Reshaping a nanobody against a bacterial four-helix bundle

The target is a four-helix bundle protein from bacteria, with this sequence: MSKIINHQDLEVYQLAFVNAMEIFNLSNNFPRSELYSLTDQIRRSSRSVCANLAEAFRKRRYRKAFIAKLSDAESEAAETQVWLDFAFNCNYIDENTKDYLHLQYNFIIGKLVNMINNSDKWSL

The binding site spans two helical stretches and an adjoining loop. The binder is a nanobody that starts as: EVKLVESGGGLVQPGGSLRLSCAASGGSVSDYNNGWYRQTPGKQRDLVADINTLGITTYGDSVKGRFTISRDNTKNTVYLQMNSLKPEDTAVYYCARRRPFSSGGGGTSIIYWGQGTQVTVSS

Predicted starting complex, target first:
């Protein structure tokens, strides 16, 4: 296991970042009419998972704040899954793509829930 | 073109271990997301384990702590170490290789599948 000094050292952060970049690349092919709607929303939510994790990491000394920011990250991961459903149902992505990314966000959510449930072990 | 060949399946007693191998020709293992899936008759393929291009691993809930995915870039091979095997692990195991999306790529996944290898856990 690597040493956890900064938020970038968190495995859940690295997983969220890679998937946010996958979504960035994927959404480049969404119709231009979606640029300020679905494309904007899915990029915002997927990136917010990473941002909320960074914020949570810096708030570790305040357990309730730590949990709250992790819950925000969990919510953004679930929101990203909603946008993936719309992208699939609008025929912007295929079912294999939707299923793969849905599963990736389920893994992210699971890791976040585990951190919340073990918040005492992250306390400073 | 990427071709994947699984090996290492077989019959094993409960509590036993097996190591599956997925050798690839074409493409470098580190450029793809690689995974193991399993399927029982009449059911969809379930994810067992995935290792992405950065080496981050994820596991299905039923195998976490018992199975380990790894890769060897020099042999272009992905492994699944299966420990503490249970009868419910009985399935055909498939390796899969998925190309990450890149700038200019479409919304369509390109997934390469192996032929499958049978794992049977029984007394």
């Amino acid at each position: 296991m690597s040493k956890i000094i900064n938020h970038q050292d968190l495995e859940v952060y690295q997983l969220a970042f890679v998937n946010a970049m996958e979504i960035f690349n994927l959404s480049n092919n969404f119709p231009r009419s979606e640029l300020y709607s679905l494309t904007d929303q899915i990029r915002r939510s997927s990136r917010s998972v990473c941002a909320n994790l960074a914020e949570a990491f810096r708030k570790r000394r305040y357990r309730k704040a730590f949990i709250a920011k992790l819950s925000d990250a969990e919510s953004e991961a679930a929101e990203t899954q909603v946008w993936l459903d719309f992208a699939f149902n609008c025929n912007y992505i295929d079912e294999n793509t939707k299923d793969y990314l849905h599963l990736q966000y389920n893994f992210i959510i699971g890791k976040l829930v585990n951190m919340i449930n073990n918040s005492d072990k992250w306390s400073l | 073109e990427v071709k994947l060949v699984e090996s290492g399946g077989g019959l094993v007693q409960p509590g036993g271990s097996l190591r599956l191998s997925c050798a690839a020709s074409g493409g470098s293992v580190s450029d793809y997301n690689n995974g193991w899936y399993r399927q029982t008759p009449g059911k969809q393929r379930d994810l067992v384990a995935d290792i992405n291009t950065l080496g981050i691993t994820t596991y299905g809930d039923s195998v976490k702590g018992r199975f380990t995915i790894s890769r060897d870039n020099t042999k272009n091979t992905v492994y699944l170490q299966m420990n503490s095997l249970k009868p419910e692990d009985t399935a055909v195991y498939y390796c899969a290789r998925r190309r990450p999306f890149s700038s200019g790529g479409g919304g369509t996944s390109i997934i390469y599948w192996g032929q499958g290898t049978q794992v049977t856990v029984s007394s």

Numbering runs sequentially along each chain, without an antibody scheme. The target's site covers helical residues from Glu11 to Asn29 and from Asn96 to Lys111, plus loop residues Tyr92 to Asp94. Every replacement is in the binder. All structures and binding changes here are computational predictions, not experimental observations.

Does a candidate with Ile56 to Val in CDR2, plus Pro100 to Met and Ser102 to Thr in CDR3, show enhanced affinity over the start? Yes, predicted affinity is enhanced, and it becomes the current lead. Where proline grazed target Glu22, the long, flexible methionine lies against target Glu22, Thr97, Tyr100 and Leu101. Val56 keeps target Gln14 and Leu15 but loses Glu11, while Thr102 reaches target Leu26 and Asn29. Binder Asn33 and Asp50 gain hydrogen bonds to target Glu22 and Tyr100, respectively, as binder Arg98 loses its salt bridge to Glu22. Methionine's packing plausibly helps, though no replacement is tested alone.

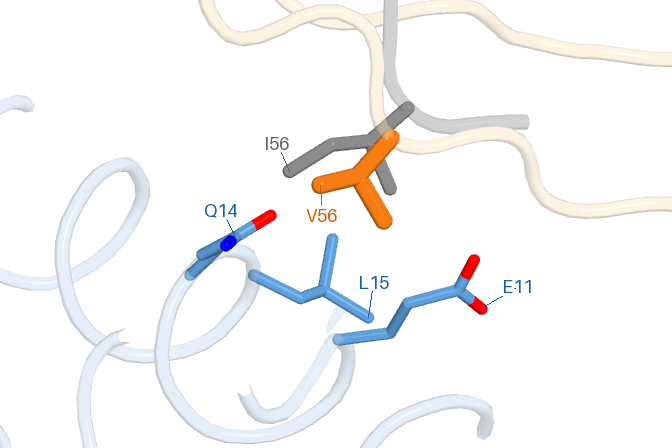
Ile56 to Val beside target Glu11, Gln14 and Leu15, with the old side chain gray, the new one orange and target residues blue. The close-ups each come from a single predicted structure, whose polar contacts are dashed; the text follows the consensus of the predictions, so the two can differ.

Would a candidate with Asn33 to Asp in CDR1, Thr58 to Leu in CDR2 and Gly106 to Pro in CDR3 bind less well than the current lead? Yes, far less well in the prediction, which yields no reliable pose. Binder Asn33 hydrogen-bonds to target Glu22 and Tyr100, so aspartate may bring like charges together. Proline could disturb Gly106's backbone bond to target Asn29, and leucine could crowd Thr58's target neighbors, Leu15 and Phe107.

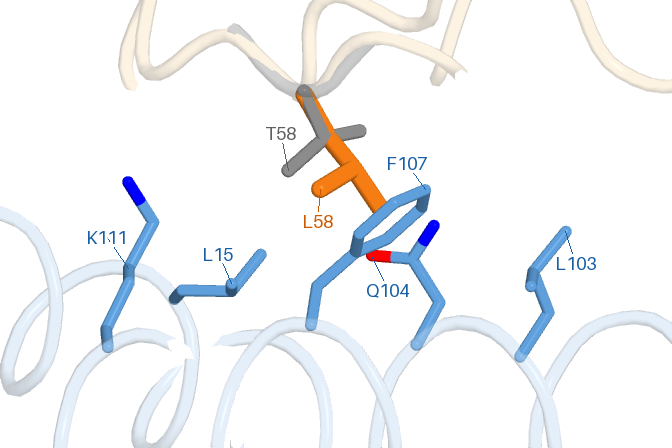
Thr58 to Leu, laid onto the earlier pose, near target Leu15 and Phe107.

If Ser109 to Ile in CDR3 were the only difference from the current lead, would binding remain the same? No, it is predicted to decrease sharply. Serine hydrogen-bonds to target Thr97 through both backbone and side chain. The candidate cannot be placed with confidence, but losing the hydroxyl and adding branched bulk are both plausible costs.

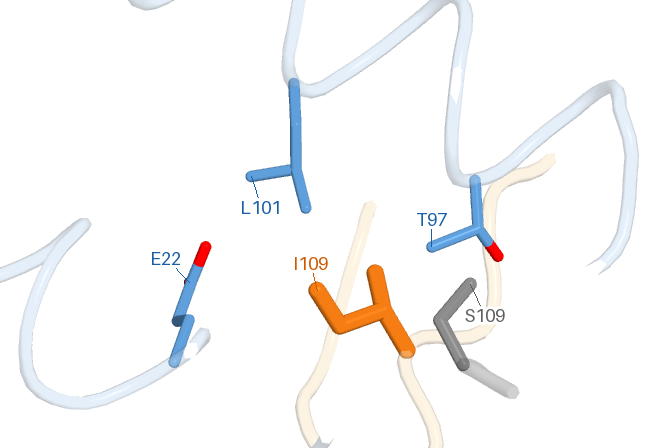
Ser109 to Ile beside target Glu22, Thr97 and Leu101.

Does Thr108 to Ile, next door in CDR3, enhance affinity over the current lead? No, computed affinity is greatly diminished. Threonine hydrogen-bonds to target Asp94, whereas isoleucine only brushes target Leu26 and Thr97. Binder Asn33 also loses its bond to target Glu22. The acidic loop residue seems better served by a hydroxyl than by hydrocarbon.

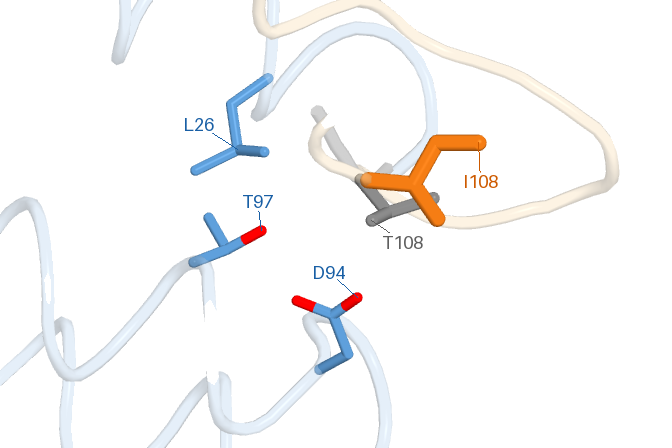
Thr108 to Ile beside target Leu26, Asp94 and Thr97.

Would a candidate with Gly105 to Ser, Gly106 to Pro and Ser109 to Ala, all in CDR3, bind less well? Yes, it is expected to bind far less well than the current lead. Ser105 gains a backbone hydrogen bond to target Asn29, but Pro106 loses one, and Ala109 keeps neither bond to target Thr97. That net loss, perhaps with a stiffer loop, may explain the drop.

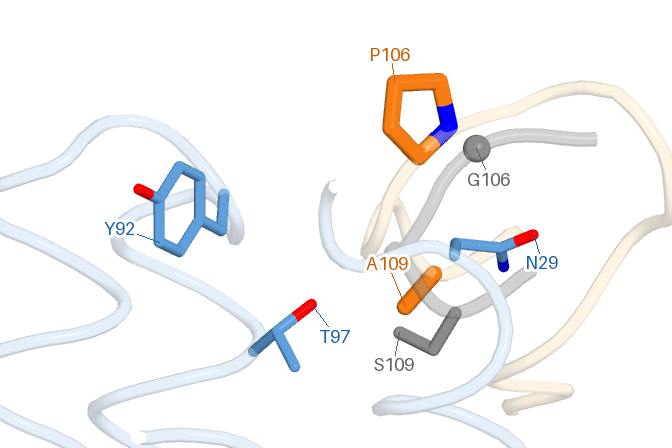
Ser109 to Ala and Gly106 to Pro near target Asn29, Tyr92 and Thr97.

If Thr58 to Ile and, in CDR3, Arg98 to Tyr were the only differences from the current lead, would binding hold steady? No, modelled binding falls steeply, leaving the pose uncertain. Arg98 hydrogen-bonds to target Asn96 and lies against target Tyr100, a double role that a rigid ring may not fill. Isoleucine also removes a hydroxyl beside target Leu15 and Phe107, so either replacement could be responsible.

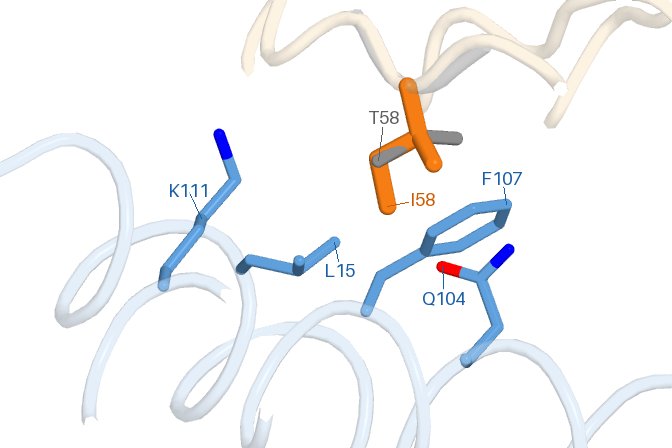
Thr58 to Ile, laid onto the earlier pose, near target Leu15 and Phe107.

Does combining Asn52 to Gln in CDR2 with Ser109 to Arg and Ile111 to Glu in CDR3 enhance affinity? No, predicted affinity is far below the current lead's. Gln52 trades contact with target Val18 for hydrogen bonds to target Asn19 and Tyr100. Arg109 forms a salt bridge with target Asp94 but gives up the Thr97 bonds, and Glu111, like isoleucine, only skims target Asn96. Binder Arg98 loses its bond to target Asn96, and binder Met100 leaves target Leu101. The new polar contacts apparently cannot repay those displaced.

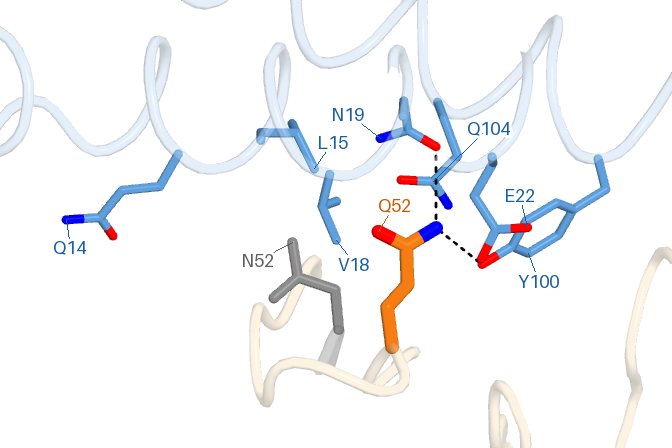
Asn52 to Gln near target Val18, Asn19 and Tyr100.

Would a candidate with Asn33 to Trp and, in CDR2, Tyr59 to Phe bind less well than the current lead? Yes, much less well by prediction, with no dependable pose. Tyr59 makes only marginal contact with target Phe107, so suspicion falls on tryptophan, a bulky substitute for the small amide linking target Glu22 and Tyr100.

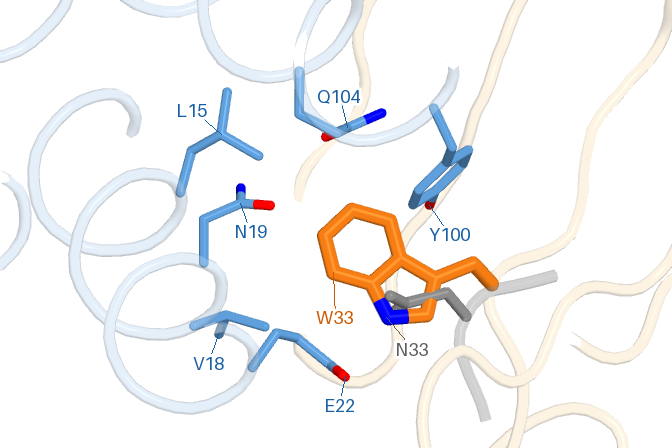
Asn33 to Trp near target Val18, Glu22 and Tyr100.

If Val56 to Tyr were the only difference from the current lead, would binding remain the same? No, a large decrease is predicted. Valine rests against target Gln14 and Leu15, as isoleucine did before it. With tyrosine no convincing pose emerges, suggesting that this helix surface accommodates compact aliphatic groups better than a long aromatic one.

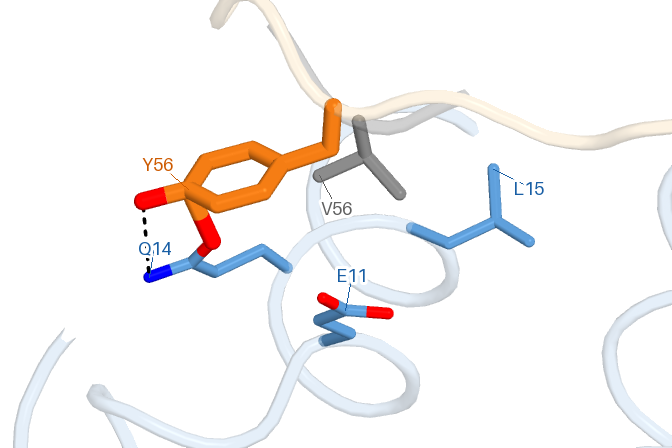
Val56 to Tyr beside target Glu11, Gln14 and Leu15.

Does Thr53 to Asn in CDR2, together with Arg98 to Met, enhance affinity over the current lead? No, computed affinity is much diminished, and the pose is unresolved. Thr53 hardly reaches target Val18. Methionine could mimic arginine's contact with target Tyr100 but not its hydrogen bond to target Asn96, which may be the greater loss.

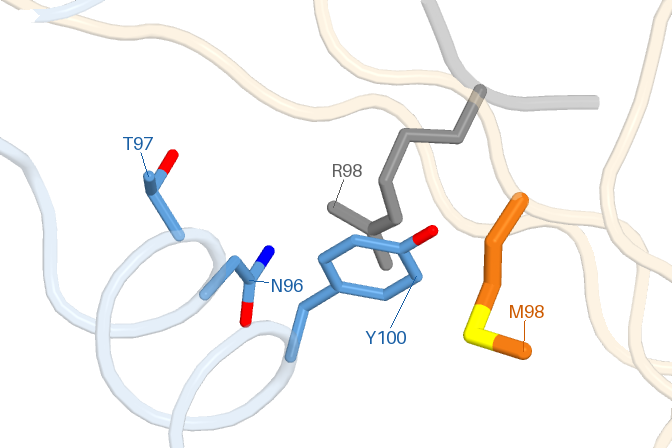
Arg98 to Met beside target Asn96, Thr97 and Tyr100.

Would a candidate with Asp50 to Val in CDR2 bind less well than the current lead? Yes, it is predicted to bind far less well. Aspartate both touches and hydrogen-bonds to target Tyr100. Valine's side chain cannot accept a hydrogen bond, a likely cost, though there is no trustworthy pose to confirm it.

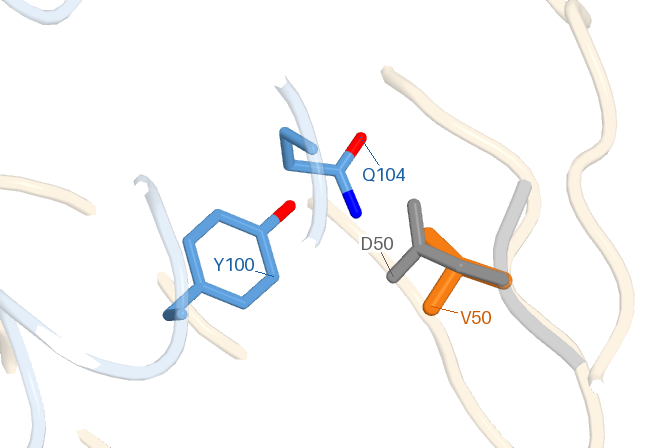
Asp50 to Val beside target Tyr100 and Gln104.

If Asn33 to Leu, Thr53 to Tyr and Thr58 to Trp were the only differences from the current lead, would binding be unchanged? No, modelled binding drops heavily, without a settled pose. Leucine cannot make asparagine's bonds to target Glu22 and Tyr100, and the two large rings may crowd target Val18, Leu15 and Phe107, where the threonines sat.

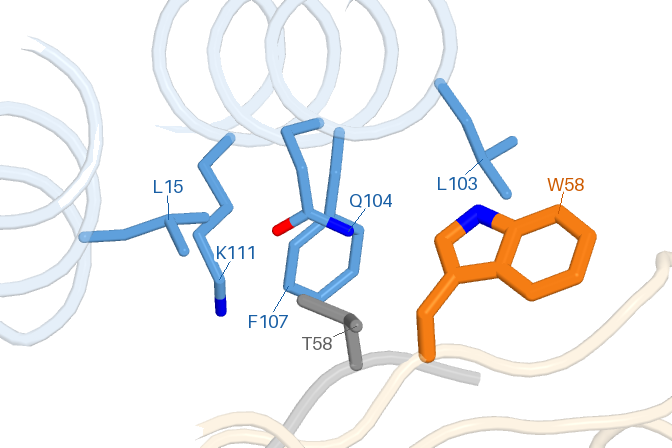
Thr58 to Trp near target Leu15, Phe107 and Lys111.

Does Thr58 to Asn enhance affinity over the current lead? Yes, predicted affinity is enhanced, and the replacement is carried forward. Asparagine stays against target Phe107 but leaves Leu15. The backbone of binder Thr57 gains a hydrogen bond to target Lys111, and binder Asp50 switches its bond from target Tyr100 to Gln104. Binder Asn33 loses its bond to target Glu22, and binder Asn52 leaves target Val18. The benefit seems to come from CDR2 settling toward the target helix bearing Gln104 and Lys111.

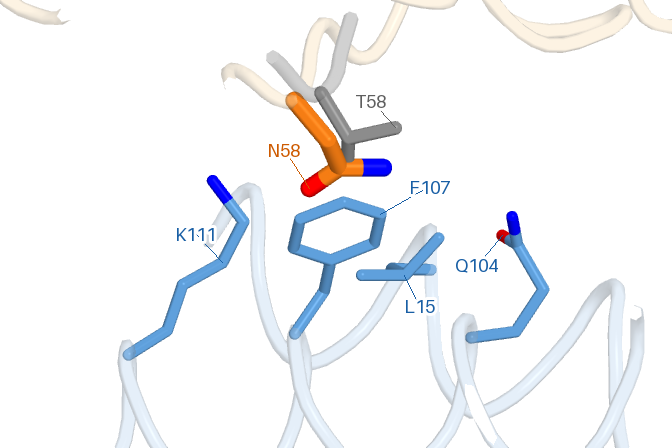
Thr58 to Asn beside target Leu15, Gln104, Phe107 and Lys111.

Would a candidate with Asn33 to Leu, Asn58 to Arg and, in CDR3, Ser103 to Asn bind less well than this new lead? Yes, far less well in the model, and its placement is uncertain. Ser103 has no lasting target contact. Likelier costs are losing Asn33's bond to target Tyr100 and putting a long, positive side chain by target Phe107, near Lys111.

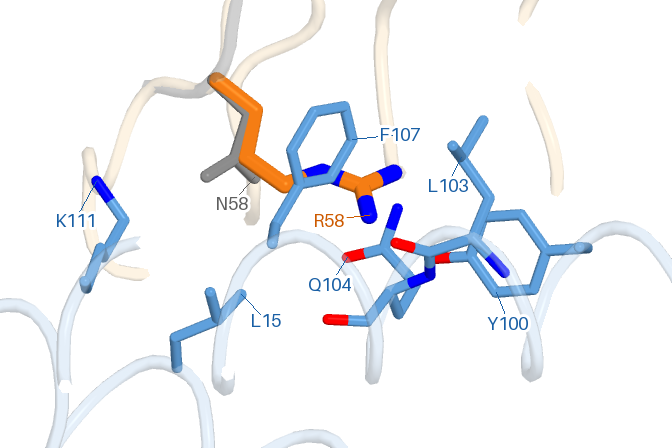
Asn58 to Arg, laid onto the earlier pose, near target Phe107 and Lys111.

If Asn58 to Leu and the CDR3 replacements Phe101 to His and Gly107 to His were the only differences from the current lead, would binding remain the same? No, it is expected to decrease greatly. Leucine removes the amide beside target Phe107. The histidines replace a nonpolar ring lying against target Glu22, Leu26 and Thr97, and a flexible glycine grazing target Leu26 and Asn29. With no reliable pose, the cause stays open.

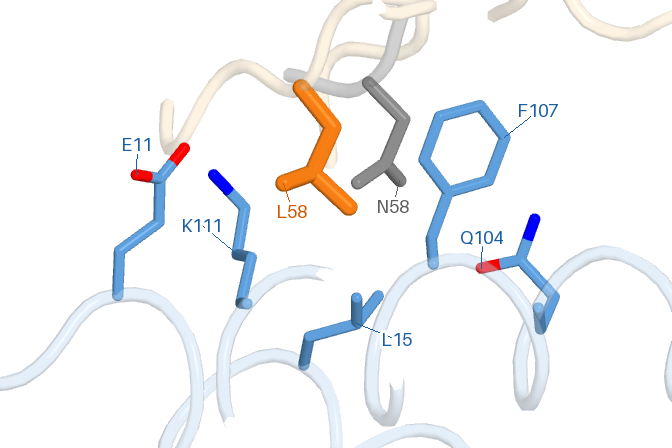
Asn58 to Leu near target Leu15, Phe107 and Lys111.

Does Asn33 to Phe with Arg98 to Gly enhance affinity over the current lead? No, predicted affinity is severely diminished, and no clear pose results. Both original side chains rest on target Tyr100, with Asn33 hydrogen-bonding to it and Arg98 to target Asn96. Neither new residue can supply those side-chain bonds, which probably undermines this patch.

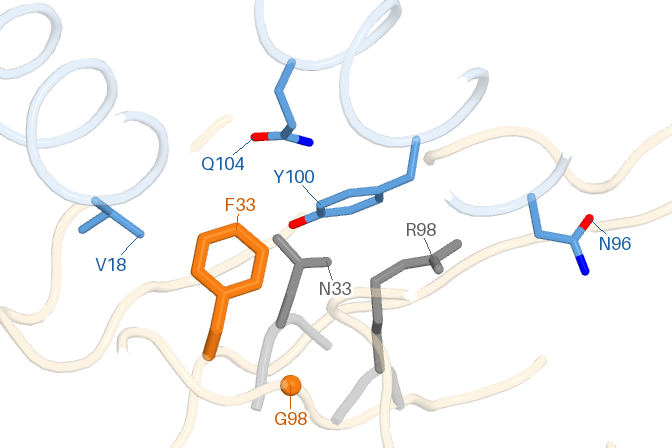
Asn33 to Phe and Arg98 to Gly near target Asn96 and Tyr100.

Would a candidate with Phe101 to Leu and Ile111 to Leu bind less well than the current lead? No, it is predicted to bind better, and both replacements are kept. Binder Leu101 only brushes target Asn25, Leu26 and Asn29, giving up phenylalanine's packing and backbone bond to target Glu22. Leu111, like isoleucine, scarcely meets target Asn96. Binder Met100, however, renews its packing against target Thr97, Tyr100 and Leu101. A smaller neighbor may let methionine settle, but neither replacement can be credited alone.

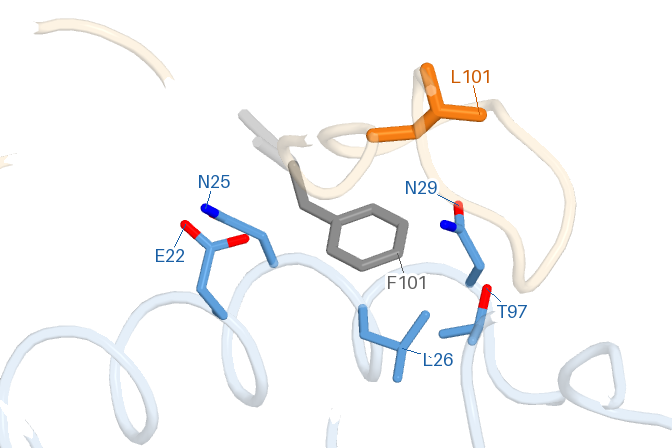
Phe101 to Leu near target Glu22, Asn25, Leu26 and Asn29.

This candidate is the best overall, with a confidently modelled interface and far better predicted binding than the start. It carries Ile56 to Val, Thr58 to Asn, Pro100 to Met, Phe101 to Leu, Ser102 to Thr and Ile111 to Leu: EVKLVESGGGLVQPGGSLRLSCAASGGSVSDYNNGWYRQTPGKQRDLVADINTLGVTNYGDSVKGRFTISRDNTKNTVYLQMNSLKPEDTAVYYCARRRMLTSGGGGTSILYWGQGTQVTVSS

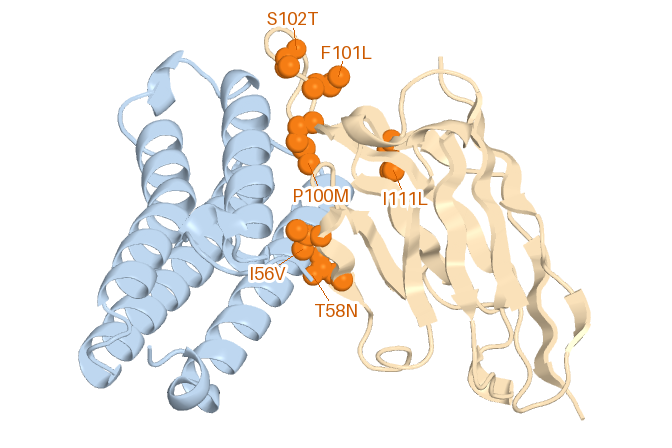
The final complex, with the target pale blue, the binder pale orange and side chains that differ from the start as orange spheres.

The predictions favor a binder that surrounds target Tyr100 with a small amide at position 33, an arginine at 98 that also bonds to target Asn96, and a flexible hydrophobic methionine at 100, with leucine beside it at 101. These preferences are inferred from contacts and combined replacements. Along the helices, binder Leu47 in the framework covers target Leu103 and Phe107, while binder Leu54 and a compact Val56 cover target Glu11, Gln14 and Val18.

Single replacements favor small polar side chains elsewhere in the binder: Asp50 facing target Gln104, Asn58 against target Phe107, Thr108 by target Asp94, and Ser109, although its bonds to target Thr97 are not among the final contacts. The predictions argue against valine at 50, tyrosine at 56 and isoleucine at 108 or 109. Less directly, they also discourage bulky residues at 33 or 58, proline at 106 and giving up Arg98.